# Mutating a minibinder against an acyl carrier protein

The starting design was a 71-residue minibinder that laid two helices and a loop across an acyl carrier protein from Coriobacteriaceae. The structures and outcomes were all predicted computationally, not measured by experiment.

Target: MERTEMLEKVAEVAADVLGINQDDITEATTFDDLDADSLDRLQLVTAFEDEFDIEIPEDRLLAISSVGDALDAIEAAQEA

Starting design: SNNSPSSRDRRRDERLVKKFVRVMVLLIEKAKDSGNPEIIEEIKKFFDRFAKRFPHLLPRAIRLLKKKLSQ

A model of the two together, with the target as the first chain:
């Protein structure tokens, strides 16, 4: 999957989980910018795992701070 | 059918409980290794937020957490 296509899907999922508009989400957007607390991030990662049919290890989950970090985690999980 | 709304809710709930417990175990291990009080506060906040948002999952999460920590 192309990274641009992945970003669009991640933004859509994030918007749905957080109840926000997906239009301004970029790779540089942090989850702090989106007011996502630790539980919101757990819910986000769970949603990404379901969307992409992957498993993201919990130690990598804790390292996710930005949308770009989430894309990196998804790519790594798809390649495994 | 297997994909009824209640069936999908159950699968989502199981994934959420499993991931929550795995993160809790990892954070507890990190706190034990470092002795960093900030990690302990992170654990407390994470647990309290889960309990507040998903009170119906909490008994299952606690049972699984106790099992993992006793191994």
């Amino acid at each position: 999957m192309e990274r641009t296509e992945m970003l669009e899907k991640v933004a859509e999922v994030a918007a749905d989980v957080l109840g926000i508009n997906q239009d301004d989400i970029t790779e540089a957007t942090t989850f702090d910018d989106l007011d996502a607390d630790s539980l919101d991030r757990l819910q986000l990662v769970t949603a990404f795992e379901d969307e992409f049919d992957i498993e993201i290890p919990e130690d990598r989950l804790l390292a996710i701070s930005s949308v770009g970090d989430a894309l990196d985690a998804i790519e790594a999980a798809q390649e495994a | 059918s297997n994909n009824s709304p209640s069936s999908r809710d159950r699968r989502r709930d199981e994934r959420l409980v499993k991931k929550f417990v795995r993160v809790m175990v990892l954070l507890i291990e990190k706190a034990k290794d470092s002795g960093n009080p900030e990690i302990i506060e992170e654990i407390k906040k994470f647990f309290d937020r889960f309990a507040k948002r998903f009170p119906h999952l909490l008994p299952r999460a606690i049972r699984l957490l106790k099992k993992k920590l006793s191994q």

The target offered a stretch of leucines surrounded by acidic residues. From binder helix 1, L16, K19 and F20 gathered around target L42, V23 met target L61, and L26 lay against target E58, D59 and L62. Binder R15 and K19 formed salt bridges with target D50 and E49, respectively.

From binder helix 2, F46, R49, F50 and R53 surrounded target L39, with the arginines bridging to target D37 and D40. Binder F54, in the following loop, rested on target Q43. Every mutation below is in the binder.

## 1. K19E+F54E

K19E+F54E was strongly disfavored by the calculation relative to the starting design. Binder K19 had lain against target L42 and L61, paired with E49 and hydrogen bonded to the backbone of I56, while binder F54 had covered target Q43. The mutant could not be placed reliably on the target. Extra carboxylates facing an acidic surface are a plausible cause, though this candidate could not separate the two mutations.

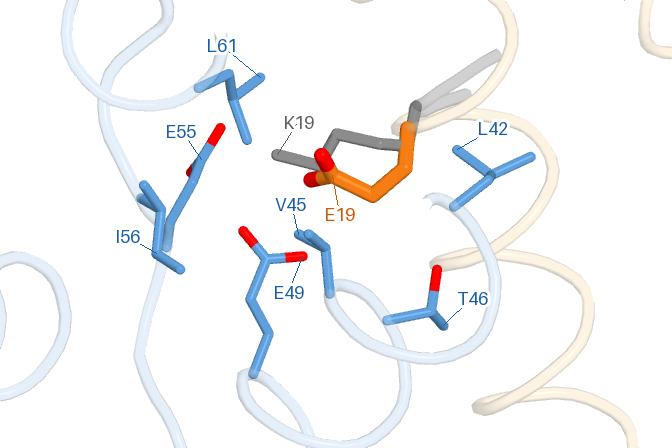
Binder K19E near target L42, E49, I56 and L61, with the old side chain in gray, the new one in orange and target residues in blue. Dashes in these pictures mark polar contacts in a single prediction; the text counts only contacts that most of the models share.

## 2. L16A

L16A was heavily disfavored. Binder L16 had made a nonpolar contact with target L42, and with alanine there the calculation found no dependable binding arrangement. A methyl group reaches much less far than a leucine side chain, so the mutation probably left a gap in the hydrophobic center of the interface.

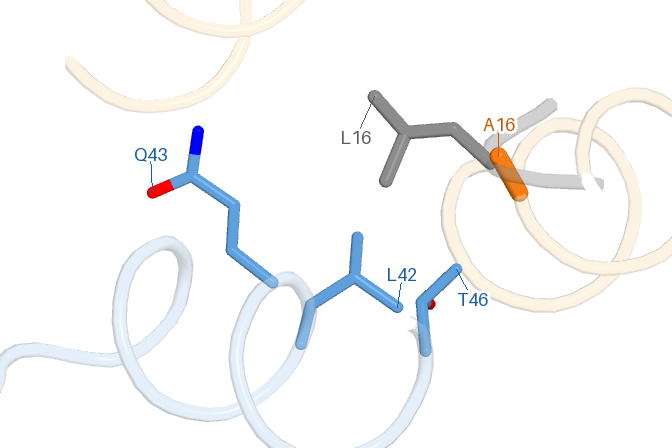
Binder L16A with target L42, Q43 and T46.

## 3. K19E+L26F

The calculation disfavored K19E+L26F by a wide margin, leaving the starting design as the running best. Binder K19 had bridged to target E49, and binder L26 had touched target E58, D59 and L62. The new complex was too uncertain to assign contacts. Charge reversal beside target E49 was a natural suspect, but this pair alone said little about the phenylalanine.

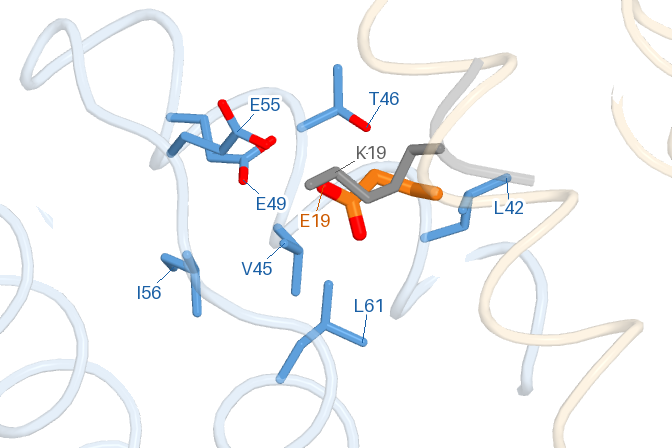
Binder K19E among target L42, V45, E49, I56 and L61.

## 4. L26F

L26F alone was favored and became the running best. Binder F26 met the same target residues as the leucine had, E58, D59 and L62, and its broader ring may have covered them more fully. Elsewhere, binder R49 gained a hydrogen bond to target S38 and packing against D37, and binder R53 gained a salt bridge to that same aspartate.

This also clarified candidate 3, which differed only by K19E: the large penalty there traced to replacing the lysine with glutamate.

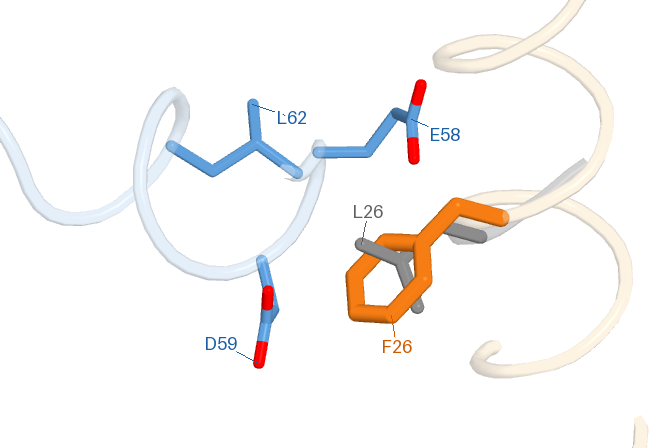
Binder L26F beside target E58, D59 and L62.

## 5. F54P

F54P, made on the L26F design, was strongly disfavored. Binder F54 had been leaning on target L39 and Q43, and the proline variant gave no trustworthy placement. Proline both removes the aromatic ring and restricts the backbone, so lost packing, a distorted loop or both could have been responsible.

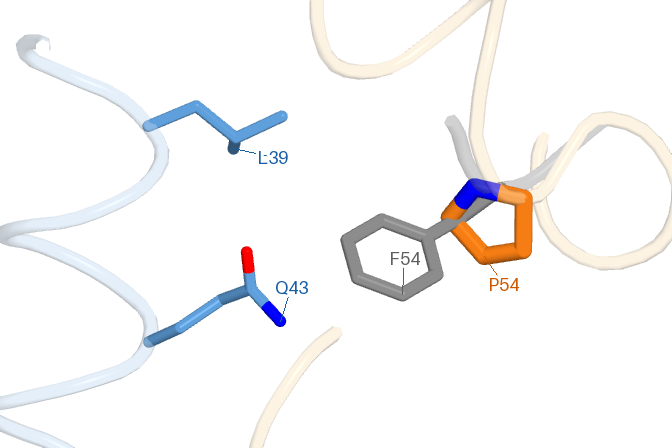
Binder F54P, laid onto the earlier design's pose, with target L39 and Q43.

## 6. R12D

The calculation disfavored R12D. Binder R12 had no persistent contact with the target, but the aspartate that replaced it sat close to target D50. Repulsion between the carboxylates is the likely explanation. Because charges act at a distance, a position can matter without forming a salt bridge of its own.

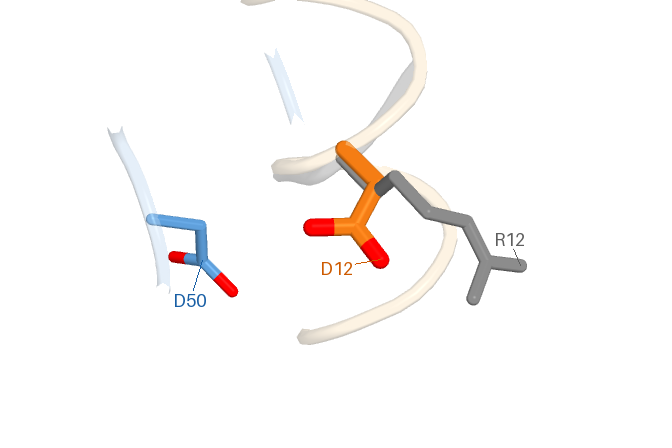
Binder R12D and target D50.

## 7. R12E+R49Q

R12E+R49Q was disfavored against the running best. Binder E12 again put negative charge near target D50. Binder Q49 still touched target L39, but it offered D37 a neutral hydrogen bond in place of the arginine's salt bridge, and the hydrogen bond to target S38 was gone. Both changes plausibly worsened the charge match, and their shares could not be separated.

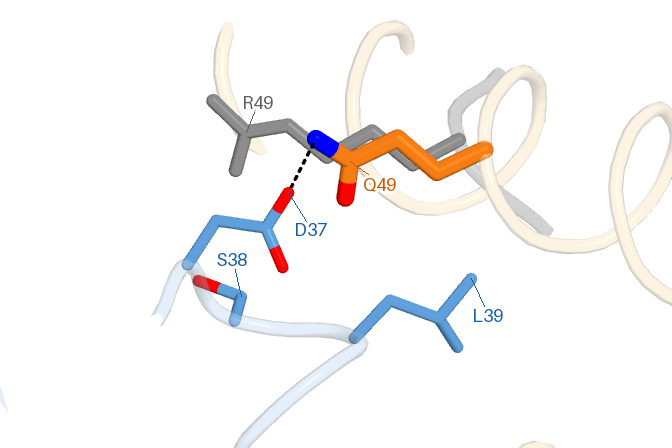
Binder R49Q with target D37, S38 and L39.

## 8. R53S

R53S came out disfavored. Binder R53 had bridged to target D37 and D40, hydrogen bonded to Q43 and lain along L39, whereas serine only grazed L39. Binder R49 picked up a salt bridge to target D40 while losing its hydrogen bond to S38. That adjustment apparently could not replace an arginine whose length and charged tip both had partners.

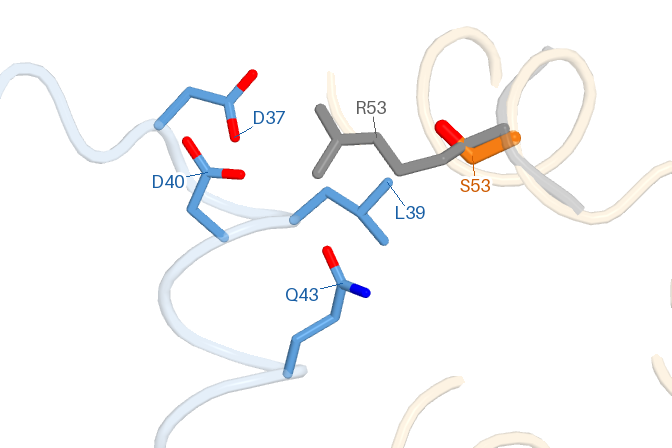
Binder R53S with target D37, L39, D40 and Q43.

## 9. R22Y+F46W

R22Y+F46W was sharply disfavored by the calculation. Binder R22 had formed a salt bridge with target E55, and tyrosine gave that up while lying against target E58 and D59. Binder W46 kept the phenylalanine's neighbors, target S38, L39 and L42.

Among the changes elsewhere, binder F20 lost target L42, and binder K19 lost a salt bridge to target E58 while gaining contact with V45. The bulky indole may have shifted the interface, but the missing positive charge could have mattered as much.

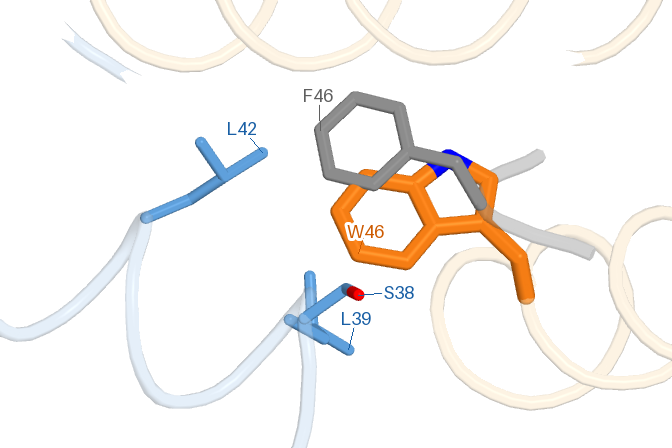
Binder F46W against target S38, L39 and L42.

## 10. R15Y+F46H

The calculation strongly disfavored R15Y+F46H. Binder R15 had paired with target D50, and binder F46 had covered target S38, L39 and L42. No convincing complex emerged for the mutant. Tyrosine cannot form the salt bridge, and histidine is a rather polar partner for leucines, so either mutation could have contributed.

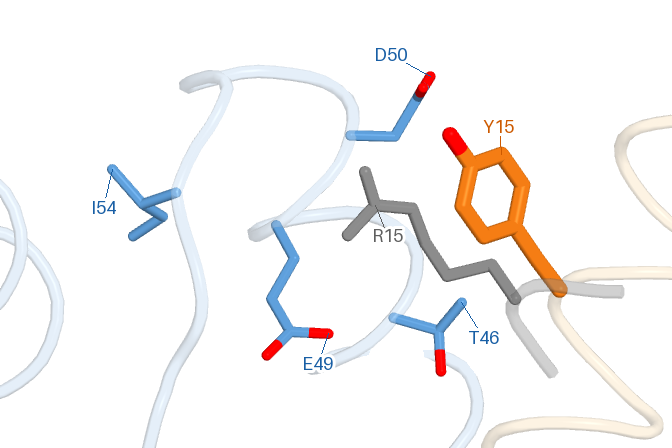
Binder R15Y near target T46, E49, D50 and I54.

## 11. K30E

K30E was disfavored by a large margin. Neither lysine nor glutamate at binder position 30 made lasting contact with the target, so local contacts did not explain the result. Farther away, binder R49 traded its hydrogen bond to target S38 and its packing against D37 for a salt bridge to D40, and binder R53 lost its bridge to target D37. Reduced long-range attraction to the acidic target is one possible cause.

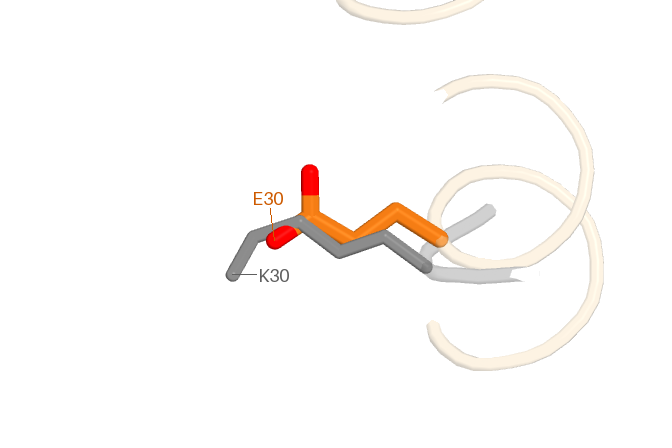
Binder K30E, with no target residue near enough to be drawn.

## 12. R49H

R49H was heavily disfavored. Histidine stayed against target L39 but lost the arginine's salt bridge to D37 and hydrogen bond to S38, and binder L27 also came away from target L62. Being shorter and mostly neutral, histidine probably could not serve this acidic edge. The glutamine in candidate 7 had at least kept a hydrogen bond to target D37, which may be why that candidate suffered less.

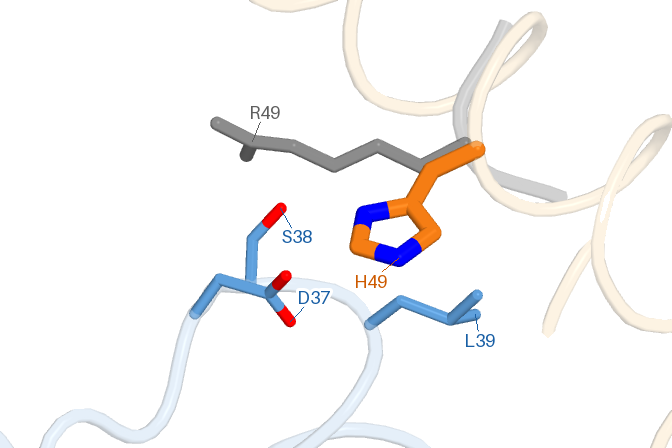
Binder R49H with target D37, S38 and L39.

## 13. F20I

The calculation strongly disfavored F20I. Both side chains touched target L42, and the visible loss was elsewhere, between binder R49 and target L39. Those contacts hardly accounted for so large an effect. Isoleucine is smaller and branches next to the backbone, so it may have fitted the helix or the available space less well than the flat ring.

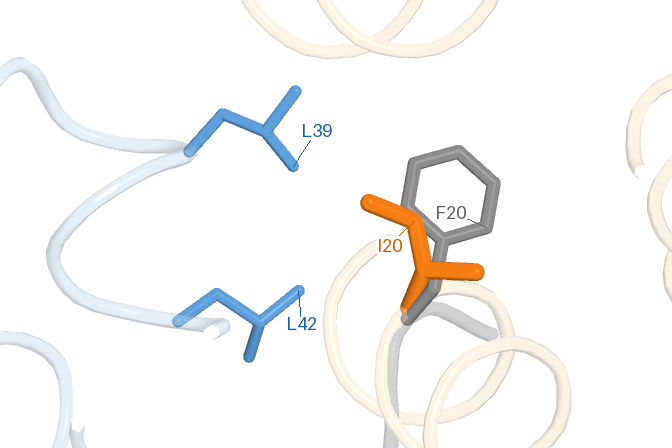
Binder F20I beside target L39 and L42.

## 14. F46L

F46L was favored by the calculation, making L26F+F46L the running best. Leucine retained the contacts with target S38, L39 and L42. Binder V23 now reached target L42 and binder R49 bridged to target D40, although R49 lost its hydrogen bond to target S38 and binder R53 its bridge to target D37.

A compact nonpolar side chain may have let the surfaces settle together better. That would fit the tryptophan and histidine results at this position, though both involved a second mutation.

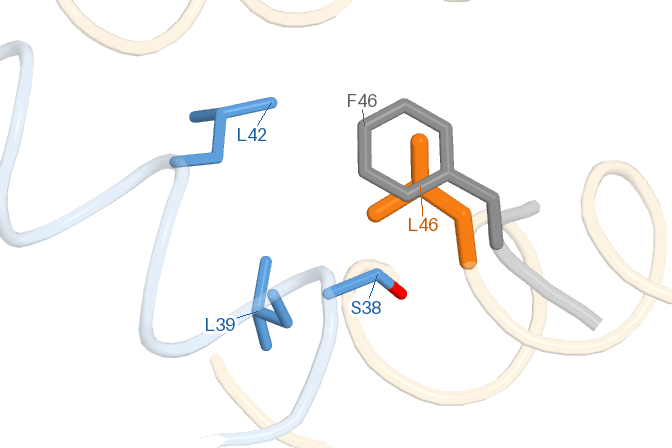
Binder F46L against target S38, L39 and L42.

## 15. L27Q+K45D

The calculation favored L27Q+K45D, and both mutations joined the running best. Binder Q27 kept the leucine's contact with target L62. Binder K45 had lacked a regular partner, whereas D45 hydrogen bonded to target S38. Binder K19 gained packing against target E49, while binder L16 lost target T46, binder V23 lost target E58 and binder R49 lost its bridge to target D40.

The new hydrogen bond is an appealing explanation, but neither mutation was tested alone. The pair did show that an added acidic residue could be accommodated where it faced a hydroxyl group.

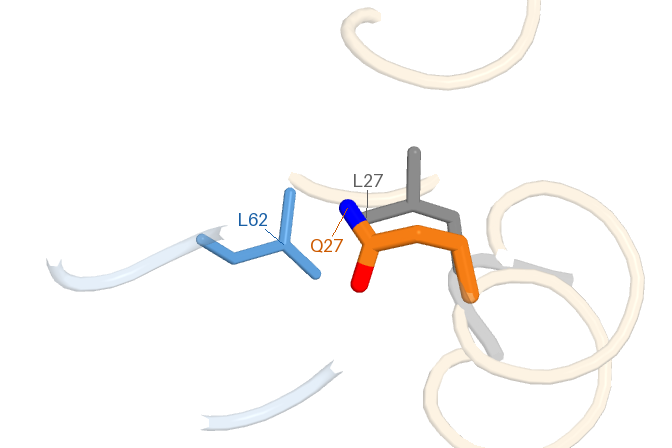
Binder L27Q next to target L62.

## 16. R53L+F54V

R53L+F54V was strongly disfavored against the new running best. In that design, binder R53 had again bridged to both target D37 and D40 and hydrogen bonded to Q43, and leucine lost all of these while keeping contact with target L39. Binder V54 only brushed target L39, where the phenylalanine had covered both L39 and Q43. Binder L46 and R49 lost target L39 as well. Together, the mutations appeared to loosen both the polar and the nonpolar contacts at this end.

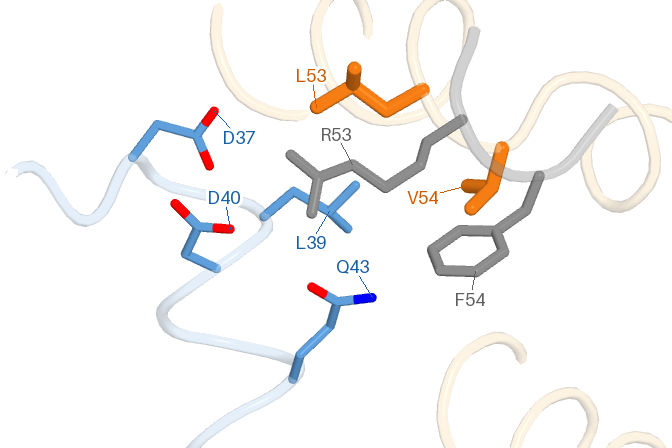
Binder R53L+F54V with target D37, L39, D40 and Q43.

## 17. R22K+L46F

R22K+L46F was disfavored by the calculation. Binder K22 kept the salt bridge to target E55 and still touched E58, but no longer paired with its charge. The restored binder F46 reached target L42 as well as S38 and L39, and binder F50 gained contact with target L39, yet binder D45 lost its hydrogen bond to target S38. The result agreed with the preference for leucine in candidate 14, although the lysine may also have carried a cost.

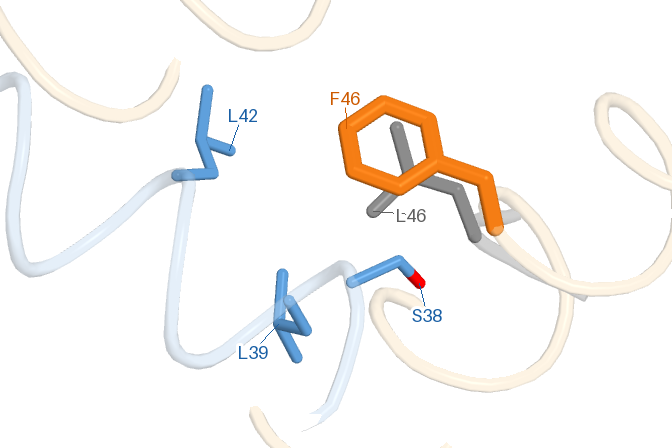
Binder L46F against target S38, L39 and L42.

## The final design and what the target wants

The best design overall was candidate 15, carrying L26F+L27Q+K45D+F46L. The calculation strongly favored it over the start, and its interface was predicted with confidence.

Final design: SNNSPSSRDRRRDERLVKKFVRVMVFQIEKAKDSGNPEIIEEIKDLFDRFAKRFPHLLPRAIRLLKKKLSQ

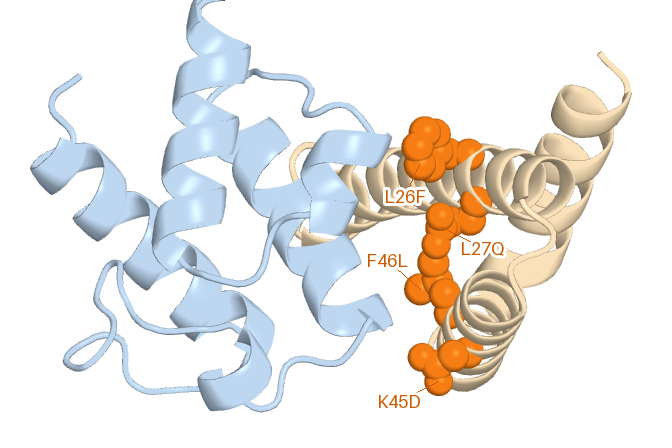
The whole final complex, with the target in pale blue, the binder in pale orange and the side chains that differ from the start as orange spheres.

The predictions favored well-fitted nonpolar side chains over the target's leucines: binder L16 and F20 at target L42, binder F26 at target L62, and binder L46 and F54 at target L39. The preferred size depended on the site, since phenylalanine beat leucine at binder position 26 and the reverse held at 46.

Around that center, they favored long, positively charged side chains. Binder K19 paired with target E49 and E58 and bonded to the I56 backbone, binder R49 paired with target D37, and binder R53 with target D37 and D40. Binder R15 (at target D50) and R22 (at target E55 and E58) fitted the same pattern, though they were changed only alongside other mutations. The polar binder residues Q27 and D45 were favored as a pair.

The predictions argued against acidic residues at binder positions 12, 19 and 30, against short or neutral replacements for binder R49 and R53, and against swapping binder L16, F20 or F54 for smaller side chains.